Edits to an antibody Fv against a CheW-like domain protein

The target is a CheW-like domain-containing protein from an Elusimicrobiota bacterium.

Target sequence: MDWLMFGSFCVRFVCKGECFNVNWGEVLMLKQKTAGYVNKVVVLDTSTKWIYIGTLVEEDNSFFVLKEVDAFDVSDTALSKQEYVRMVKKDGVAPNRSKALVLKTIVTGITLVEDILI

Starting Fv, numbered sequentially along each chain: VH: QVQLVQSGAEVKKPGASVKVSCKASGYNFKVYYMNWVRQAPGQGLEWMGWIKPYSGNTNYAQKVQGRVTMTADTSTSTAYMDLRSLRSDDTAVYYCARKTRPQPGERRREMDVWGQGTTVTVSS VL: DIVMTQTPLSLSVTPGQPASISCKSSQSLVDDDGDNLLYWYLQKPGQPPQLLIYEASNRFSGVPDRFSGSGSGTDFTLKISRVEAEDVGIYYCMQLLQPPYTFGQGTKVEIK

Co-folded model of the target and the binder:
Amino acid sequence: MDWLMFGSFCVRFVCKGECFNVNWGEVLMLKQKTAGYVNKVVVLDTSTKWIYIGTLVEEDNSFFVLKEVDAFDVSDTALSKQEYVRMVKKDGVAPNRSKALVLKTIVTGITLVEDILI
Amino acid sequence: QVQLVQSGAEVKKPGASVKVSCKASGYNFKVYYMNWVRQAPGQGLEWMGWIKPYSGNTNYAQKVQGRVTMTADTSTSTAYMDLRSLRSDDTAVYYCARKTRPQPGERRREMDVWGQGTTVTVSS
Amino acid sequence: DIVMTQTPLSLSVTPGQPASISCKSSQSLVDDDGDNLLYWYLQKPGQPPQLLIYEASNRFSGVPDRFSGSGSGTDFTLKISRVEAEDVGIYYCMQLLQPPYTFGQGTKVEIK
């Protein structure tokens, strides 16, 4: 049974018996529930009227960082939210921003576009 | 780069129909309302209605309700306004106009891009 | 329907002099967010309308700062501090609070 170690420790769960110098900040970042979402198109539902759809690039403690983003008012659009996300799944995002930082405290949900049921 | 290009002028007799086209380019046609506004000679602007291009849902001004049909072809990014049972007081310039989508930092809802206008003349 | 009433319907202005146009709505144009959904357009001869002022008081990009909008609720004003030859045309106020979207009658501005 190999143990996860910090500093000069072996990282058995990651490296199959190879030892690396791992600092605690790097290990903590690997445990985020959204780790598998990076480089994929996500829908960010927010507590505001705004919805953000784009490719998740990275995140820190405060922000999701997206690229190629369409950001708009869900209540004032020619499509229902459901119609829009289904359209994006079929046709892709038509972005109105190349990059956006979205505050995590306003985000109420994150969904991979590929996980949207048609 | 956002552009709306309308079909050419039409001359019609009373009782006929006219179909005006509005070809959109430079933006995602499916996600913006398309409005139609007309202007009789020497008169002000009159809103006729809007269409949601993706669903086909419409909202018509009461004055033209029953005589107008607005449609959209998302494969060609073209909106259409069909006005039937034409009368002489339908003589006007007909405009298509895109309504903006609010976005973070810009809560704008105006008709920001207008077509060049299509003159429809109804004369006996 | 929301009725939009403009006054005056016509202005003849000496170049360089101010002009003022009033727009009154039959009901408040304030939305749930507290914004006034009142818009000013200029239509030059032979052209479609072009936006000057959005949400009562905000100049649209590229609009000279001699244009200013003010007012709230039901009473709105467009001011031109110094009228120039290029300002000739018909000015419309429009509400976007609710369908049917409605315009004022228009104010024709001419140079003396």

Every structure and effect here is computed rather than measured, and comes from a model that predicts the complex and rates its interface.

1. Heavy Lys52, in CDR-H2, rests against target Ala78. What does the edit K52L do? Prediction: Predicted affinity decreases sharply, and the starting design is kept. The model cannot place this variant on the target with confidence, so there are no reliable new contacts to explain the loss.

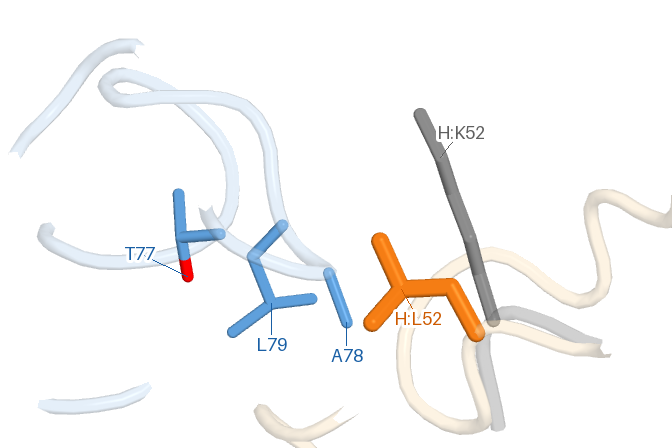
Heavy K52L laid onto the earlier design's pose, with the old side chain gray, the new one orange and target Thr77, Ala78 and Leu79 blue. Only one of the repeated predictions is pictured each time, with dashes for its possible hydrogen bonds; the text goes by what most predictions agree on, which may be fewer bonds.

2. In the same loop, heavy Tyr54 lies against target Leu79 and Glu83. How does Y54W fare? Prediction: The predicted effect is strongly negative, and the edit is dropped. No dependable binding pose emerges. Tryptophan is still aromatic, but its larger ring may not fit where tyrosine does.

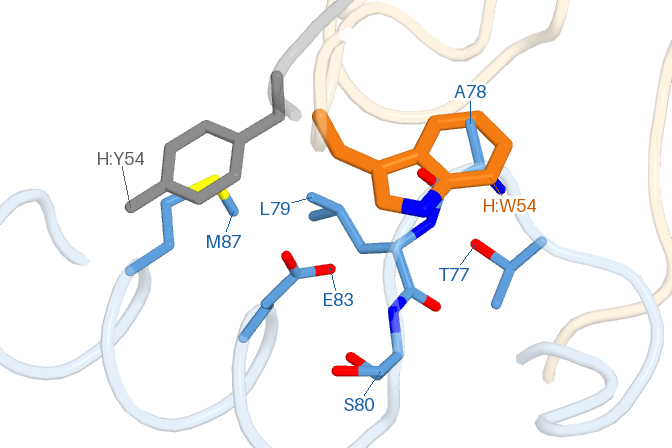
Heavy Y54W laid onto the earlier design's pose, near target Leu79, Glu83 and Met87.

3. Heavy Gln103, in CDR-H3, forms a hydrogen bond with target Arg97. What follows from Q103S? Prediction: Predicted affinity increases, and this variant becomes the best design so far. Serine only grazes target Trp50, Ala71, Phe72, Asn96 and Arg97. These light contacts do not account for the gain, though a shorter side chain may let the loop settle more easily among those residues.

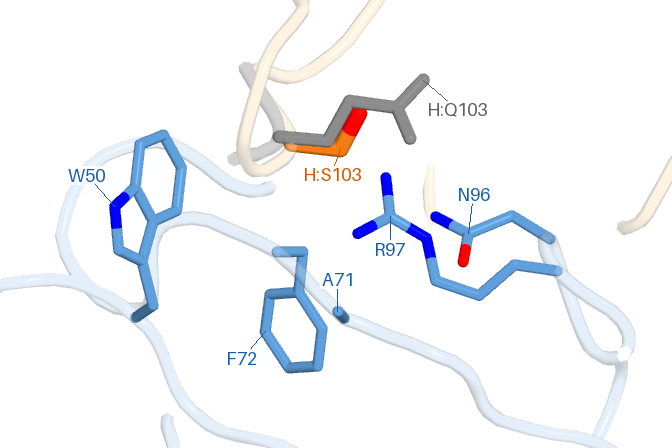
Heavy Q103S among target Trp50, Ala71, Phe72, Asn96 and Arg97.

4. Heavy Pro53, in CDR-H2, makes only glancing contact with target Ala78. What happens with P53D? Prediction: There is a large decrease in predicted affinity, so proline stays. The variant's placement is uncertain. Because proline restricts the backbone, it may shape the loop that presents its neighbours to the target, and the added charge could also be unwelcome.

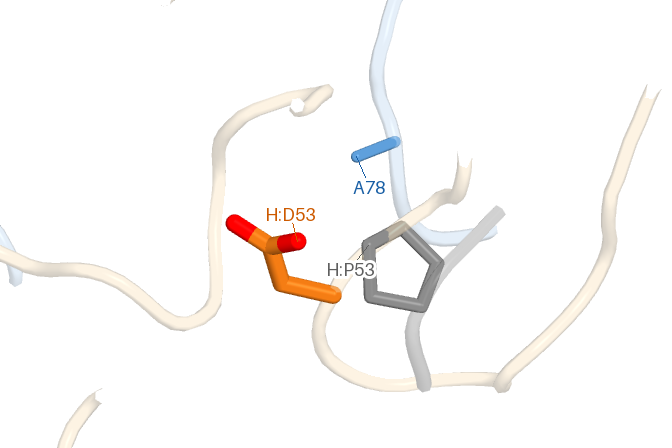
Heavy P53D beside target Ala78.

5. Heavy Arg107, in CDR-H3, leans on target Trp50. What is the effect of R107Y? Prediction: Predicted affinity is essentially unchanged, and the edit is not carried forward. Tyrosine meets the same tryptophan. Both a guanidinium group and an aromatic ring offer a flat face to an indole, which may be why either serves.

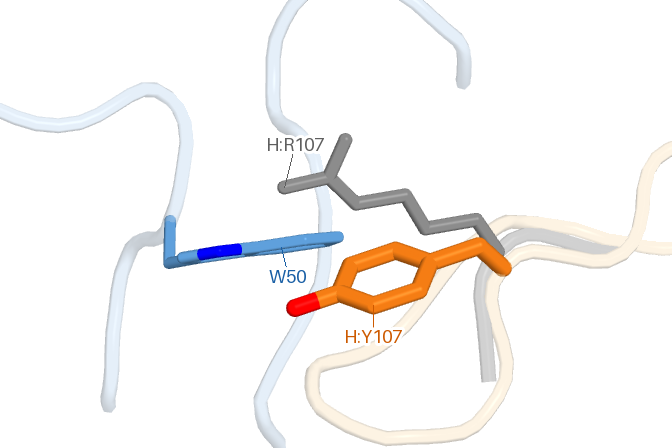
Heavy R107Y beside target Trp50.

6. Heavy Tyr54 contacts target Leu79 and the acidic Glu83. What does Y54K bring? Prediction: A strongly negative predicted effect leaves the best design so far as it is. The model finds no convincing pose, so a salt bridge to target Glu83 cannot be assumed. Since tryptophan also loses here, the site seems to favor tyrosine's particular size and shape.

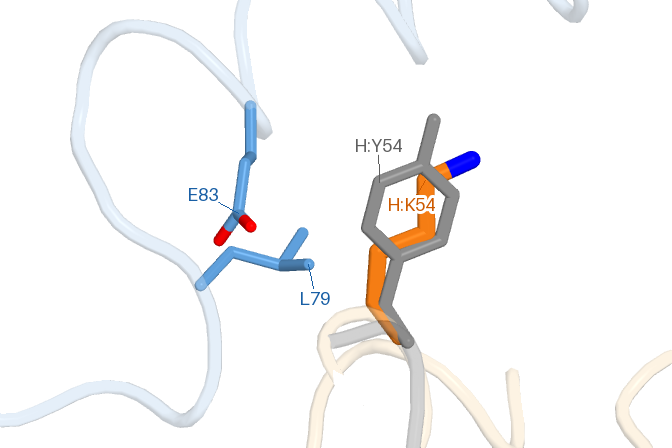
Heavy Y54K laid onto the earlier design's pose, with target Leu79 and Glu83.

7. Heavy Pro102, in CDR-H3, touches target Trp50, Asp73 and Asp76, and shares a backbone-to-backbone hydrogen bond with Asp73. How does P102S compare? Prediction: The predicted effect is positive, and the edit joins Q103S in the best design so far. Serine keeps the Trp50 contact and the backbone bond while adding a hydrogen bond to target Asp76. Nearby, heavy Arg101 comes against Asp76, and heavy Arg109 loses its salt bridge to it. Heavy Val31 also loses a backbone hydrogen bond to target Thr77. A hydroxyl that can donate to the aspartate plausibly outweighs these losses.

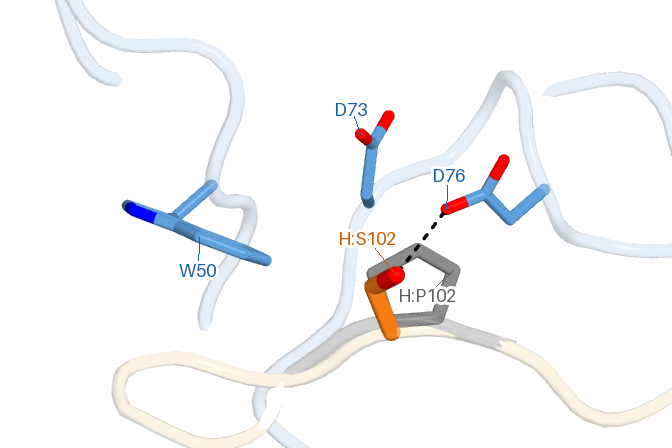
Heavy P102S with target Trp50, Asp73 and Asp76.

8. Heavy Lys52 still sits against target Ala78. What does K52F do? Prediction: Predicted affinity increases, and the edit is carried forward with both serines. The ring spreads over target Thr77, Ala78 and Leu79. Heavy Tyr33 gains a hydrogen bond to the Ala78 backbone, and heavy Asn57 now touches that residue. Heavy Arg101 trades a hydrogen bond to target Thr77 for one to Tyr84, while heavy Val31 loses its backbone bond with Ala78 and its contact with Leu79. A broad, flat ring probably covers this target loop better than lysine or leucine can.

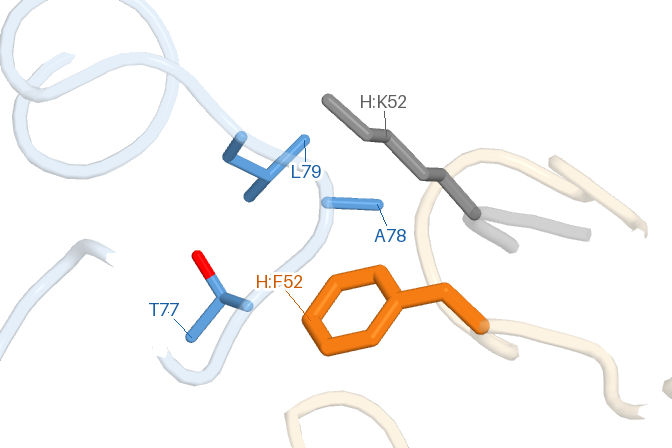
Heavy K52F with target Thr77, Ala78 and Leu79.

9. Heavy Tyr33, in CDR-H1, lies along target Thr77 and Ala78 and hydrogen bonds to their backbone. What is the result of Y33E? Prediction: Predicted affinity decreases steeply, and tyrosine is retained. Glutamate holds no lasting contact with the target. Heavy Asn57 picks up a hydrogen bond to the Ala78 backbone, and heavy Arg109 comes close to the like charge of target Lys49. The likely cost is losing both the ring's surface and the hydroxyl's ability to donate a hydrogen bond.

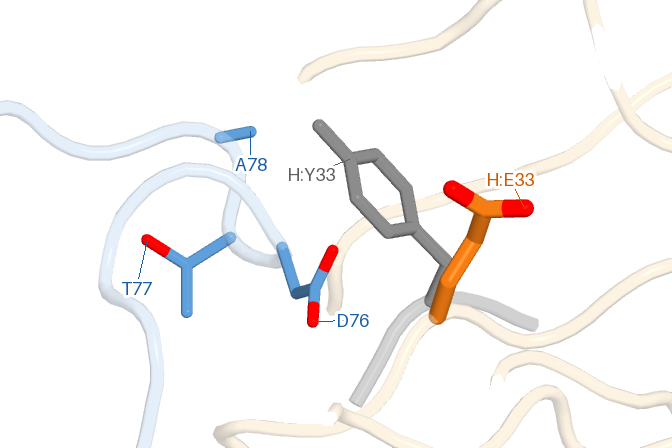
Heavy Y33E with target Asp76, Thr77 and Ala78.

10. Heavy Asn28, in CDR-H1, touches target Ala94 and hydrogen bonds to the backbone of Pro95. What comes of N28G? Prediction: The predicted effect is about neutral, and asparagine stays. Glycine just brushes Ala94, while heavy Arg109 gains a salt bridge with target Asp73 but also approaches the positive Lys49. The asparagine's contacts appear dispensable, unless these other shifts mask their loss.

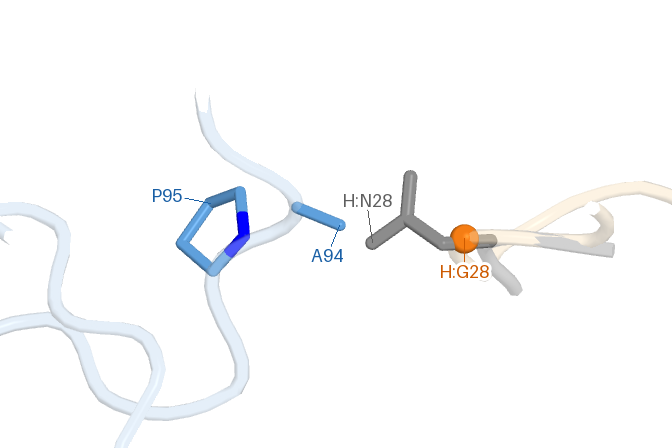
Heavy N28G with target Ala94 and Pro95.

11. Heavy Phe52 covers target Thr77, Ala78 and Leu79. How does F52N fare? Prediction: The predicted effect is large and negative, so the edit is discarded. The modelled complex is too uncertain to read contacts from. A small polar amide presumably cannot replace the ring's nonpolar surface.

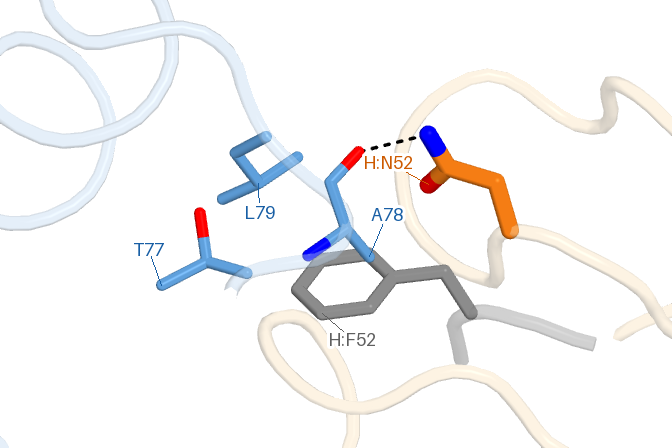
Heavy F52N with target Thr77, Ala78 and Leu79.

12. Heavy Ser102 touches target Trp50, pairs backbone to backbone with Asp73, and hydrogen bonds to Asp76 through both backbone and side chain. What does S102T change? Prediction: Predicted affinity holds about level, and the best design so far keeps serine. Threonine preserves the Trp50 contact and the bonds to Asp76, although the Asp73 bond is absent and heavy Arg109 moves near target Lys49. This suggests that bonding to Asp76 matters most and that an extra methyl group is tolerated.

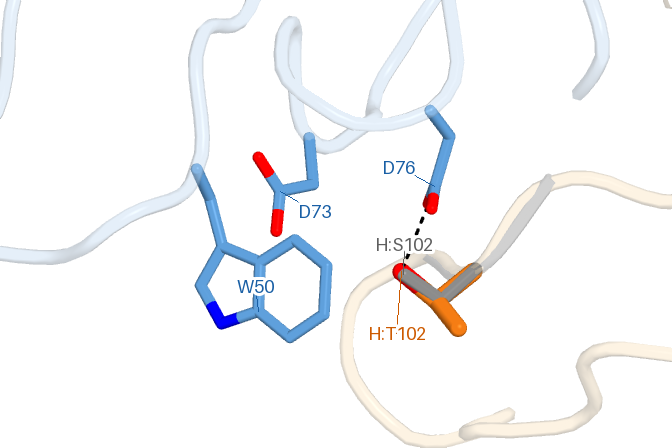
Heavy S102T with target Trp50, Asp73 and Asp76.

13. Heavy Pro104, in CDR-H3, nestles among target Trp50, Tyr52, Ala71 and Arg97, and its backbone hydrogen bonds to Arg97. What happens with P104F? Prediction: Predicted affinity decreases greatly, and proline remains. Phenylalanine still reaches target Trp50 and Tyr52 and keeps the backbone bond, but it no longer fits against Ala71 or Arg97. The compact proline ring probably suits this recess better and may also brace the loop.

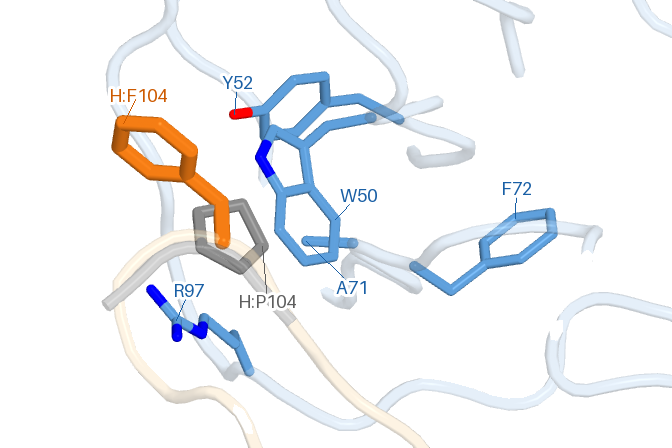
Heavy P104F among target Trp50, Tyr52, Ala71, Phe72 and Arg97.

14. Heavy Ser102 lies against target Trp50 and hydrogen bonds to Asp73 and Asp76. With heavy Phe52 now present, what does the reverse edit S102P do? Prediction: The predicted effect is strongly negative, and serine is kept. Proline touches Trp50 and Asp76 but makes none of those hydrogen bonds. Heavy Tyr33 also loses its close fit with target Ala78, as does heavy Arg101 with Asp76. Unlike serine and threonine, proline has neither a hydroxyl nor a backbone NH to offer the aspartate, which likely explains the loss.

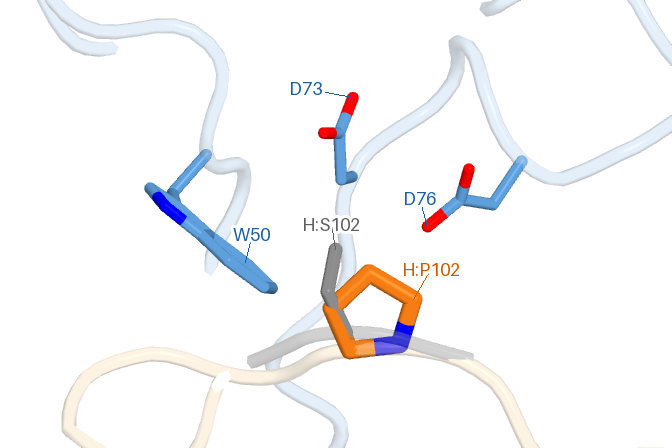
Heavy S102P with target Trp50, Asp73 and Asp76.

15. The ring of heavy Phe52 spans target Thr77 through Leu79. What is the effect of F52S? Prediction: A large decrease in predicted affinity rules the edit out. Serine touches only Ala78 and hydrogen bonds to its backbone. Heavy Val31 regains its backbone bond with Ala78, and heavy Arg101 meets target Thr77. However, the hydrogen bonds from heavy Tyr33 to Ala78 and from heavy Arg101 to target Tyr84 disappear, along with the heavy Asn57 contact. The new polar bonds apparently cannot make up for the ring and the arrangement around it.

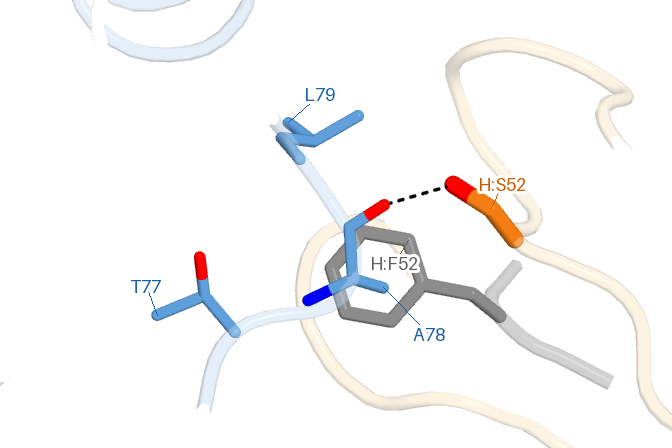
Heavy F52S with target Thr77, Ala78 and Leu79.

16. Heavy Arg101, in CDR-H3, forms a salt bridge with target Asp70, lies against Phe72 and Asp76, and hydrogen bonds to Tyr84. What follows from R101Y? Prediction: The predicted effect is heavily negative, and arginine stays. The model gives no trustworthy arrangement for this variant. Tyrosine cannot form the salt bridge, so losing a long, positive side chain beside these aspartates is a reasonable explanation.

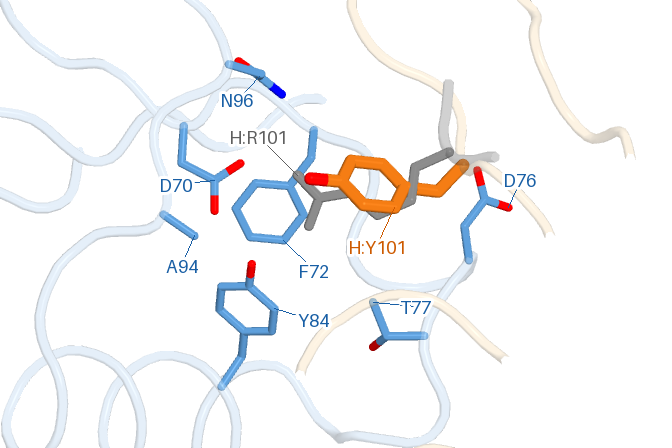
Heavy R101Y with target residues including Asp70, Phe72, Asp76 and Tyr84.

17. Heavy Phe52 presents a nonpolar face to target Thr77, Ala78 and Leu79. How does F52L compare? Prediction: Predicted affinity decreases sharply, and phenylalanine is retained. As with K52L, the Fv cannot be placed reliably. Leucine fares poorly in both backgrounds, which suggests that hydrophobicity alone is insufficient and that the ring's shape or reach matters.

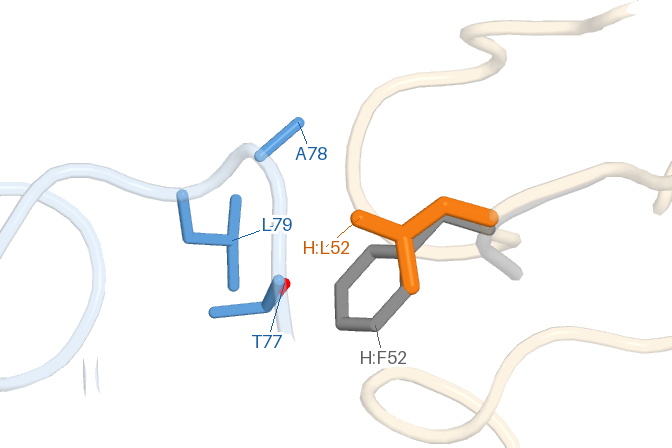
Heavy F52L with target Thr77, Ala78 and Leu79.

The best design overall carries heavy K52F, P102S and Q103S. Its predicted affinity is far higher than that of the starting design, and its interface is modelled with confidence.

Final sequence: VH: QVQLVQSGAEVKKPGASVKVSCKASGYNFKVYYMNWVRQAPGQGLEWMGWIFPYSGNTNYAQKVQGRVTMTADTSTSTAYMDLRSLRSDDTAVYYCARKTRSSPGERRREMDVWGQGTTVTVSS VL: DIVMTQTPLSLSVTPGQPASISCKSSQSLVDDDGDNLLYWYLQKPGQPPQLLIYEASNRFSGVPDRFSGSGSGTDFTLKISRVEAEDVGIYYCMQLLQPPYTFGQGTKVEIK

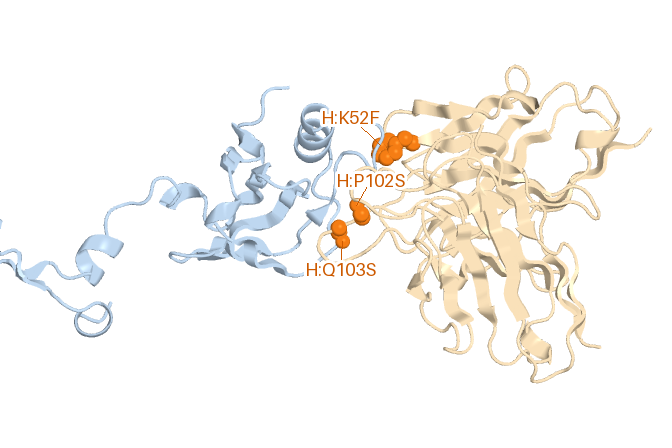
The whole final complex, with the target pale blue, the binder pale orange and the side chains that differ from the start as orange spheres.

Against this target, the predictions favor a binder that works mainly through its heavy chain. The target loop from Thr77 to Leu79 is best met by aromatic residues: heavy Tyr33 to bond with its backbone, heavy Phe52 to cover it, and heavy Tyr54 to lie against Leu79 and nearby Met87. Heavy Pro53 may hold its neighbouring rings in position.

In CDR-H3, the predictions favor arginine at heavy 101 to pair with target Asp70, and serine or threonine at 102 to hydrogen bond with target Asp76. They prefer serine to glutamine at 103, where it bonds to target Arg97 in the final model, and a compact proline at 104 against target Trp50, Tyr52, Ala71 and Arg97. Salt bridges from heavy Arg108 to target Asp76 and from light Asp33 to target Lys49 also appear, as do contacts from heavy Lys30 and Val31 to the target helix around Met87, but no variant tests them.

Heavy positions 28 and 107 each accept the edit tried with little predicted change. The choices to avoid are leucine or a small polar residue at heavy 52, the acidic replacements at 33 and 53, tryptophan or lysine at 54, tyrosine at 101, proline at 102 and a bulky phenylalanine at 104.